Sequence changes in a minibinder against a cyanobacterial RCK C-terminal domain-containing protein

Target, an RCK C-terminal domain-containing protein from Cyanophyceae: MIDTLHGLLISEVAYGYGVVVVLHQTPPETATLMPSDDLLLAVGDRIVVLSSIEGLKRIEQGTIASPTWQVRINSALTKDSAFDGANVISRMSGYRLSGARELMNNLPQILPKPLYLHQAERLVRELKRSRVKAELIQPFYQQTGE

Starting binder, 78 residues: MVKLILSEEDLKQIIEESKEMPPEEYDEEETVDEVYERFKGYLSEVEINEDGDWVIELDEDENLSYEFDEGLYLREFR

Predicted structure:
């Protein structure tokens, strides 16, 4: 398998390159459609992706993103918006619903879990549809004293 | 050669996932069903088998992409 893919989880390929992984196969085994996010790609494996040209180029060049983006949640318009926002957060960022509700009760707040760029962009967009104001924040750039 | 055998449900799941991933642009107002009907217009080399499943054969060489939507392609990597 191409060196830009082996050793990655399906989730890392999908979010890190911004593609949809449609099929995985370890020949001669039967191929799997929509493989699990936690499947580890190995040498000799095959995948099929659905992607824009830019995503194909990212895979070929190895320009993989890391989950370094943050989302700040500023406010919810109504109590119903806050409730809907918690459901969106739970669905799209892997928070348990109770944790997402606690976050929505303590606005404004930066989500502690860093996300991939595309994941974060979608989260902001879906929160906006629920009348929750949110914004994308680039990762904290920190010059630490070693 | 890679052979994809996709039900209508599989295709709709792939479409839903693609709306979550970045093309440079997407139409937030389109439903999965609307995108599915558009996909049917782009797939010239696809056959539907007796079970109603879509059968897509990908060449393992460089001519690998089928345009499923404006600027979205299927491609095999090994």
């Amino acid at each position: 398998m191409i060196d830009t893919l082996h050793g990655l989880l399906i989730s890392e390929v999908a979010y890190g390159y911004g593609v949809v992984v449609v099929l995985h196969q370890t020949p001669p085994e039967t191929a799997t459609l929509m493989p699990s996010d936690d499947l580890l790609l190995a040498v000799g494996d095959r995948i099929v992706v659905l992607s824009s040209i830019e995503g194909l180029k990212r895979i070929e060049q190895g320009t993989i993103a890391s989950p370094t983006w943050q989302v700040r949640i500023n406010s919810a318009l109504t109590k119903d918006s806050a409730f809907d926002g918690a459901n969106v957060i739970s669905r799209m960022s892997g928070y348990r619903l109770s944790g997402a509700r606690e976050l929505m009760n303590n606005l404004p707040q930066i989500l502690p879990k860093p996300l991939y760029l595309h994941q974060a962009e979608r989260l902001v967009r879906e929160l906006k549809r629920s009348r929750v104001k949110a914004e994308l924040i680039q990762p904290f750039y920190q010059q630490t004293g070693e | 050669m890679v052979k994809l055998i996709l039900s209508e449900e599989d295709l709709k799941q792939i479409i839903e996932e693609s709306k979550e991933m970045p093309p440079e642009e997407y139409d937030e107002e389109e439903t999965v069903d609307e995108v599915y009907e558009r996909f049917k217009g782009y797939l010239s080399e696809v056959e539907i088998n007796e079970d109603g499943d879509w059968v897509i054969e990908l060449d393992e060489d460089e001519n690998l992409s089928y345009e499923f939507d404006e600027g979205l392609y299927l491609r095999e990597f090994r």

All structures and mutation effects described here are predicted computationally, not measured.

1. The first candidate carries L74→T and R75→S in the binder's third strand. L74 rests on target V48 and L50, while R75 hydrogen-bonds through its backbone to target V49, contacts L56 and forms a salt bridge with target E60. Relative to the parent sequence, initially the starting binder, the pair is predicted to be highly detrimental to binding. No reliable complex emerges. Small polar side chains probably leave this hydrophobic surface poorly covered.

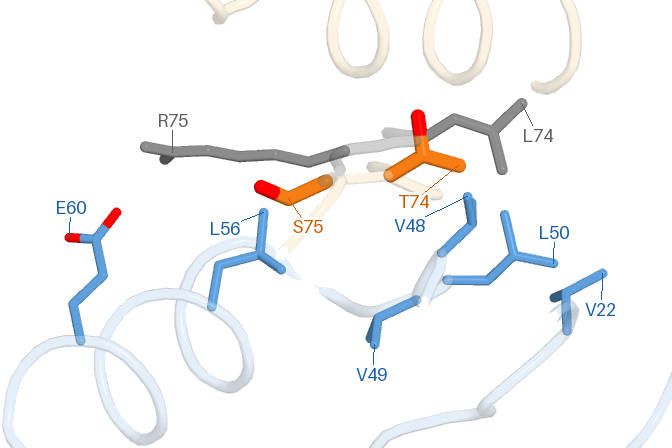
R75→S and L74→T near target V48, V49, L50, L56 and E60, with old side chains gray, new ones orange and target residues blue. The close-ups each come from a single predicted structure, whose polar contacts are dashed; a bond that most other predictions lack is treated as absent in the text.

2. This candidate combines M21→I, E25→R and R78→A. M21, in the first helix, contacts target G18, V19 and V20; E25 has no stable partner; R78 lies against target R46 and bonds to the I2 backbone. The set is predicted to outperform the parent sequence and replaces it. I21 reaches target A14 and Y15, R25 grazes S52, and A78 keeps the backbone bond. A better hydrophobic fit at 21 and the removal of a positive charge beside target R46 could both contribute.

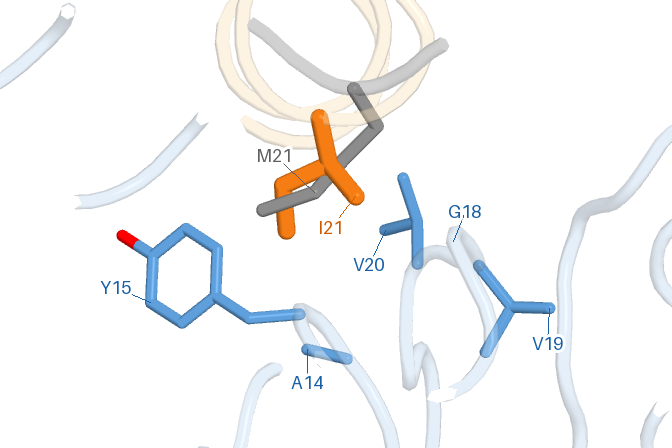
M21→I beside target A14, Y15, G18, V19 and V20.

3. Q13→R changes a helix residue touching target M34, and L74→P a strand residue touching target L50. Modelling indicates severely impaired binding, and the parent sequence stays. The binder has no dependable placement. Proline lacks an amide hydrogen and restricts the backbone, so it may distort the strand that pairs with the target, although R13 could share responsibility.

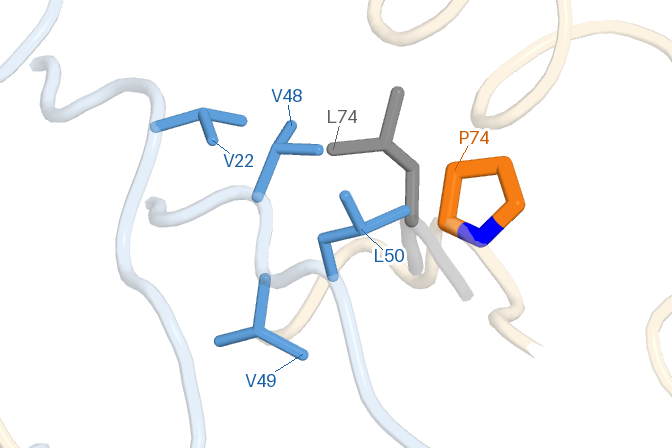
L74→P beside target V22, V48, V49 and L50.

4. L6→I alters a first-strand contact with target L33, and E24→G a loop residue with no lasting contact. With both, the binder's predicted interaction is much weaker than that of the parent sequence, which is retained. I6 only skims target L33, G24 makes no steady contact, and binder I21 loses target Y15. Altered branching or a looser loop may matter, but these small contact changes hardly explain so large a decline.

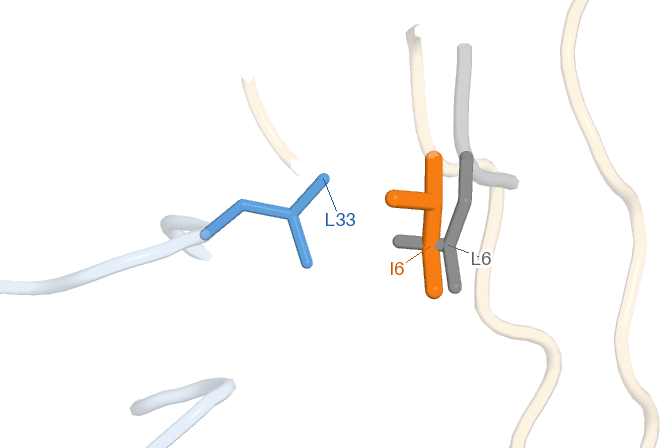
L6→I next to target L33.

5. E17→D shortens a helix side chain that lies across target V20 and M34 and forms a salt bridge with R122. The mutation is predicted to be detrimental to binding and is dropped. D17 keeps only target V20, and binder D10 and Q13 lose target L33 and M34, respectively. Since the charge is unchanged, glutamate's extra reach appears to be important.

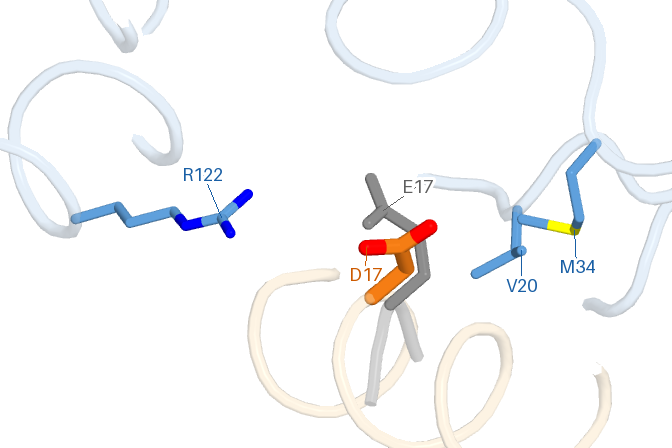
E17→D among target V20, M34 and R122.

6. The next candidate carries D10→F, E17→Q, E20→Y and S65→Y. D10 touches target L33, E17 and E20 form salt bridges with target R122 and R125, respectively, and S65 brushes target L56. In the prediction it underperforms the parent sequence and is set aside. F10 covers target V22, L33 and M34, Q17 hydrogen-bonds to R122, Y20 lies against both arginines and hydrogen-bonds to E126, and Y65 finds no partner. Losing both salt bridges, along with a shift in binder I21's contacts, may outweigh the added packing.

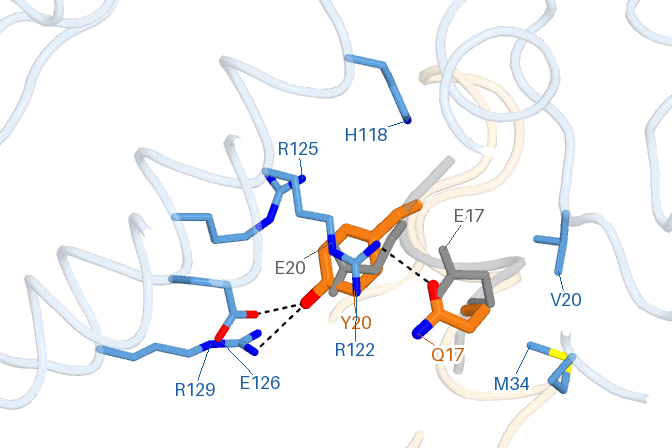
E20→Y and E17→Q near target V20, M34, R122, R125 and E126.

7. E24→H replaces a loop residue with no stable target contact. Modelled binding is essentially unaltered, and the parent sequence is kept. H24 also stays clear of the target, suggesting that the charge here matters little.

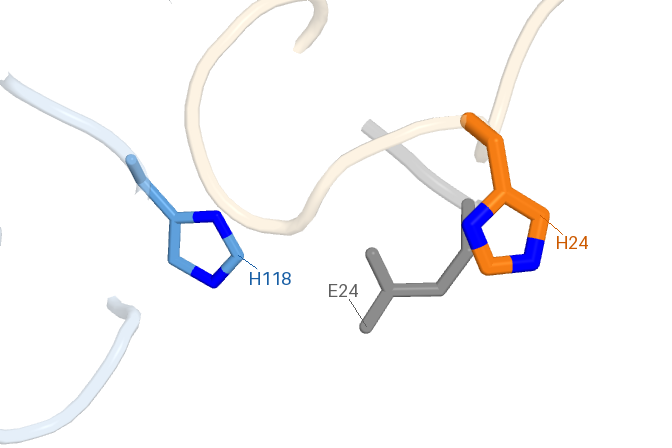
E24→H with target H118.

8. Q13→E places a negative charge on a helix residue touching target M34. The resulting interaction is predicted to be stronger than that of the parent sequence, and E13 is carried forward. It keeps the M34 contact, while binder L74 regains target V48. No new salt bridge appears, so the contacts leave this gain largely unexplained.

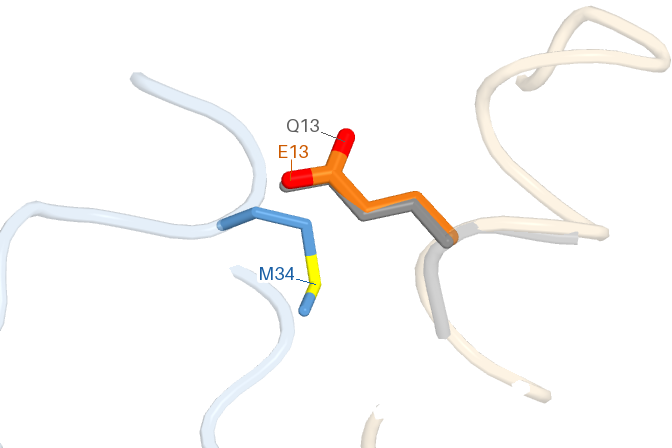
Q13→E next to target M34.

9. This candidate combines I14→V, P22→I, Y26→F and E76→Y. I14 contacts target V22 and M34, P22 grazes target G18 and H118, Y26 has no steady contact in the parent sequence, and E76 forms a salt bridge with target R46. The set is predicted to benefit binding and is adopted. V14 retains target V22, I22 settles against G18, F26 remains unengaged, and Y76 lies over R46 and V48. A ring covering both the arginine and the valine may be worth more than the salt bridge, though its contribution is not isolated.

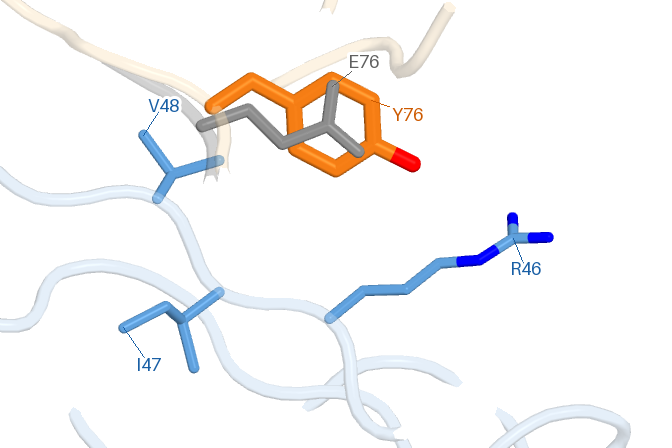
E76→Y beside target R46, I47 and V48.

10. L4→I, E17→Y, L74→F and R75→L enter together. L4 touches target V22 and L23, L74 covers target V48 and L50, and E17 and R75 form salt bridges with target R122 and E60, respectively. The candidate is predicted to fall far short of the parent sequence and is discarded. I4 shifts to target V48, Y17 hydrogen-bonds to D37, F74 adds V22, and L75 adds packing against V49 and S51. Both original salt bridges disappear, and the larger F74 may crowd the interface, since neighboring Y76 loses target V48.

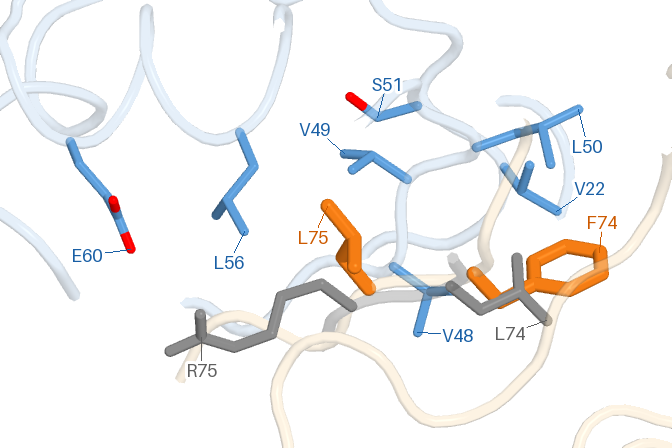
R75→L and L74→F near target V22, V48, V49, L50, S51, L56 and E60.

11. The mutations are I5→F, N63→I, L74→Y and A78→V. I5 and N63 lightly touch target L33 and L56, respectively, L74 covers target V48 and L50, and A78 bonds to the backbone of target M1. Computed binding is sharply impaired, so the parent sequence stands. No credible bound arrangement is found. A bulky ring at 74 is a plausible cause, but the other mutations cannot be excluded.

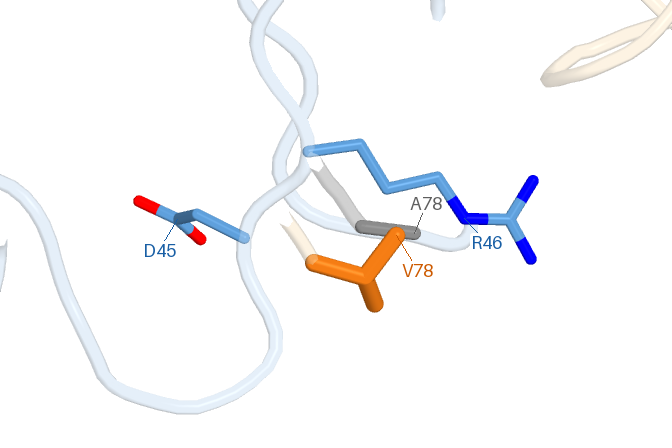
A78→V beside target D45 and R46.

12. This candidate carries V14→I, E20→F and L58→I. V14 contacts target V22, E20 touches target R122 and forms a salt bridge with R125, and second-strand L58 rests on target V48. Its predicted interaction is weaker than that of the parent sequence, and it is not kept. I14 recovers target M34 and F20 meets Y15 and R122, but the R125 salt bridge is gone and I58 scarcely reaches V48. Either loss could account for the result.

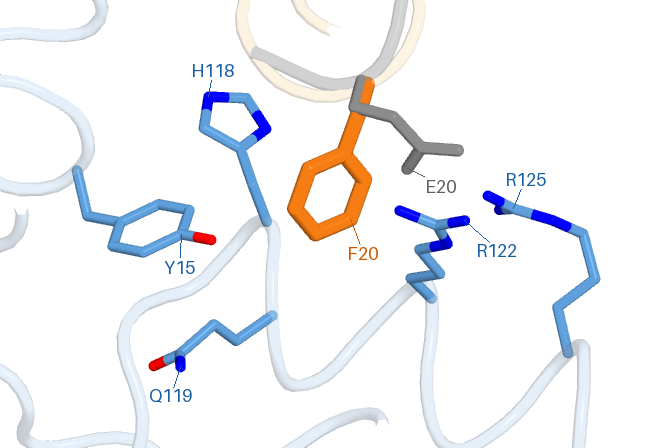
E20→F near target Y15, H118, R122 and R125.

13. V14→A and F77→L shrink two hydrophobic side chains. V14 touches target V22, while F77 sits among target I2, L5, I47, V49, L56 and I59. The pair is predicted to be detrimental to binding and is dropped. A14 makes only glancing contacts, and L77 keeps its backbone bond to target I47 but loses I2 and L56. Both sites are probably underfilled.

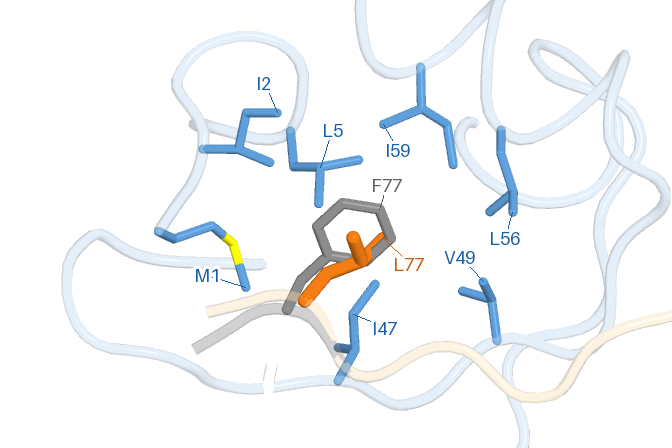
F77→L among target I2, L5, I47, V49, L56 and I59.

14. F68→Y changes a loop residue touching target L50, and Y76→Q removes the ring over target R46 and V48. This set is expected to underperform the parent sequence, which remains in place. Y68 loses steady contact, and Q76 hydrogen-bonds to target R46 but leaves V48. Binder E60 regains a salt bridge with target R46, yet these polar contacts apparently do not replace the lost hydrophobic packing.

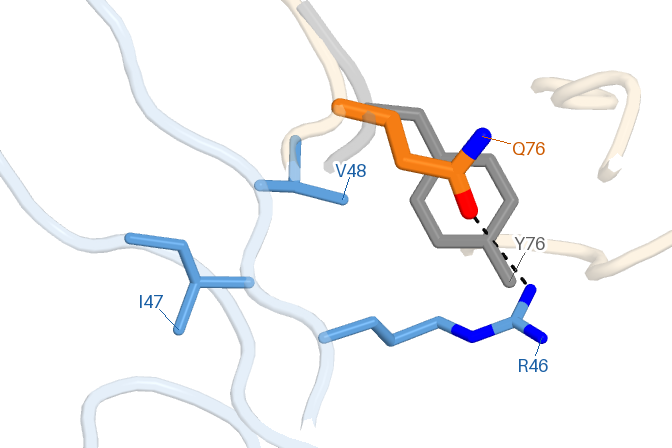
Y76→Q beside target R46, I47 and V48.

15. D10→N neutralizes a helix residue touching target L33. The prediction shows practically unchanged binding, and the parent sequence is retained. The similarly sized N10 makes the same contact, so this position seems not to need a charge.

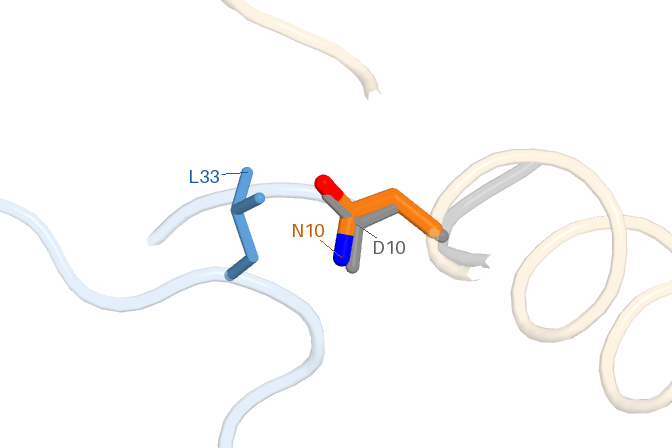
D10→N next to target L33.

16. Y73→T and R75→L alter the third strand, where Y73 contacts target I53, and R75 contacts target L56 and forms the salt bridge with target E60. The binder's modelled interaction is weaker than that of the parent sequence, and neither mutation is kept. Backbone bonds to target S51 and V49 survive, but T73 loses I53 and L75 gives up the salt bridge. Strand pairing evidently needs support from the side chains, and L75's added packing does not appear to compensate.

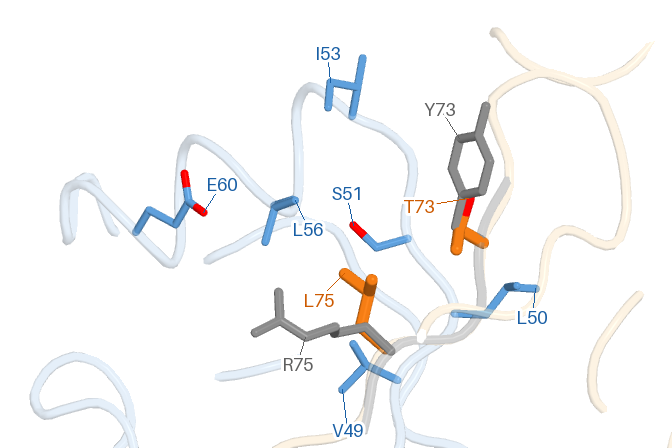
R75→L and Y73→T near target V49, S51, I53, L56 and E60.

17. I21→F and L74→Y introduce aromatic rings. I21 fits against target A14, Y15, G18, V19 and V20, and L74 against target V48 and L50. The pair is predicted to be strongly detrimental to binding and is discarded. F21 loses target G18, while Y74 and neighboring Y76 both lose V48. As with F74 in candidate 10, the ring at 74 may be too bulky, though F21 could also contribute.

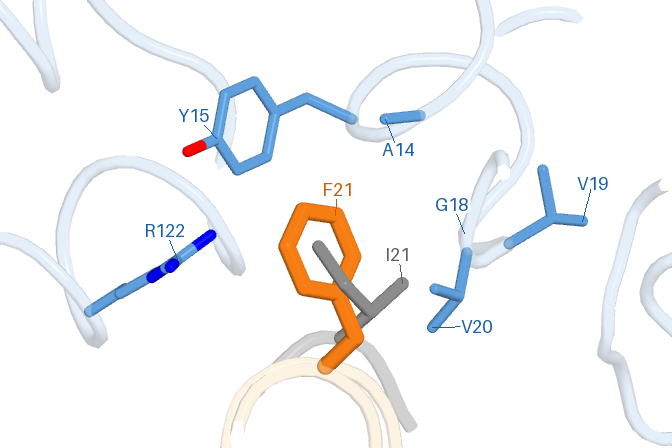
I21→F beside target A14, Y15, G18, V19 and V20.

18. E45→D and Y66→V change loop residues that have no stable target contact. The candidate is predicted to outperform the parent sequence and takes its place. Neither new residue engages the target steadily, so the contacts offer no explanation. An effect on the binder's own conformation is possible.

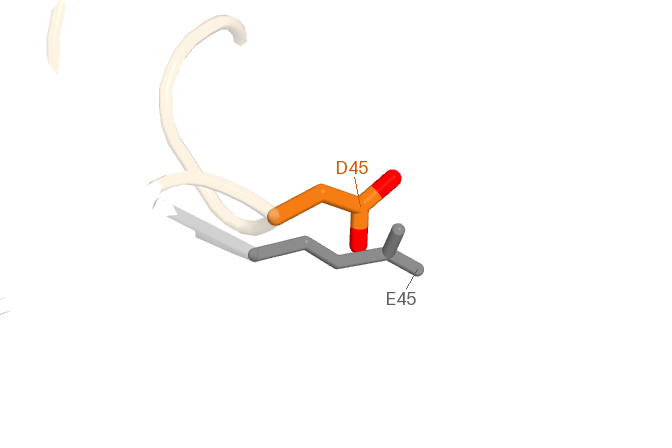
The binder's E45→D mutation, with no target residue close enough to be drawn.

19. L58→F, F68→M and L74→Q alter the residues covering target V48 and L50: L58 touches the former, F68 the latter and L74 both. Modelling indicates greatly impaired binding, and the parent sequence is kept. The complex cannot be placed with confidence. Reshaping this cluster and putting a polar amide within it probably disrupts the hydrophobic fit.

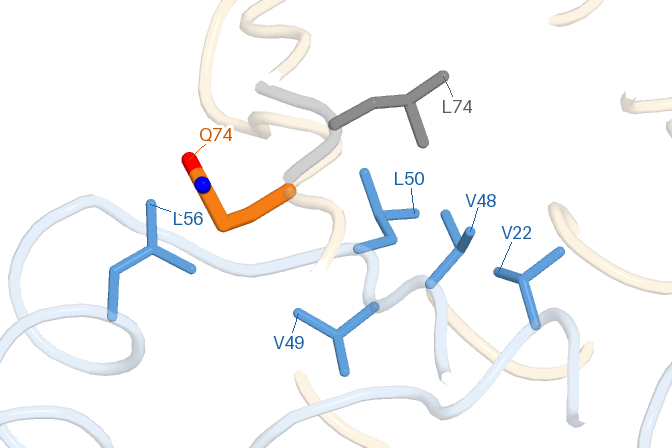
L74→Q near target V22, V48, V49, L50 and L56.

The best design is candidate 18, which accumulates the mutations of candidates 2, 8, 9 and 18. Its interface is modelled with confidence, and its predicted binding is far better than that of the starting binder.

Final binder: MVKLILSEEDLKEVIEESKEIIPERFDEEETVDEVYERFKGYLSDVEINEDGDWVIELDEDENLSVEFDEGLYLRYFA

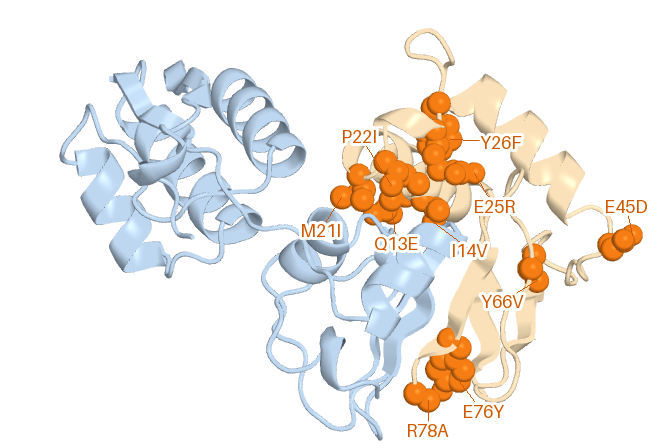
The final complex, with the target pale blue, the binder pale orange and side chains that differ from the start shown as orange spheres.

For this target, the predictions favor a binder strand that pairs with target I47, V49 and S51 through the backbones of residues 77, 75 and 73. The preferred side chains are tyrosine at 73 against target I53, arginine at 75 near target L56 and E60, tyrosine at 76 over target R46 and V48, and phenylalanine at 77 in the hydrophobic pocket around target L5, V49 and I59. Leucine at 74, flanked by binder L58 and F68, covers target V48 and L50. Every candidate replacing it fares far worse in the predictions, although each also carries other mutations.

On the binder's helix, the predictions favor isoleucine at 21 against target A14, Y15 and G18 to V20, valine at 14 against target V22, and glutamate at 13 beside target M34. Glutamates at 17 and 20 complement target R122 and R125, while the first-strand leucines at 4 and 6 cover target V22, L23 and L33. Asparagine at 10 and histidine at 24 are tolerated. The predictions argue against proline, polar or aromatic residues at 74, shortening E17, shrinking the side chains at 73 and 77, and giving up the salt bridges at 17, 20 and 75 for extra hydrophobic contact.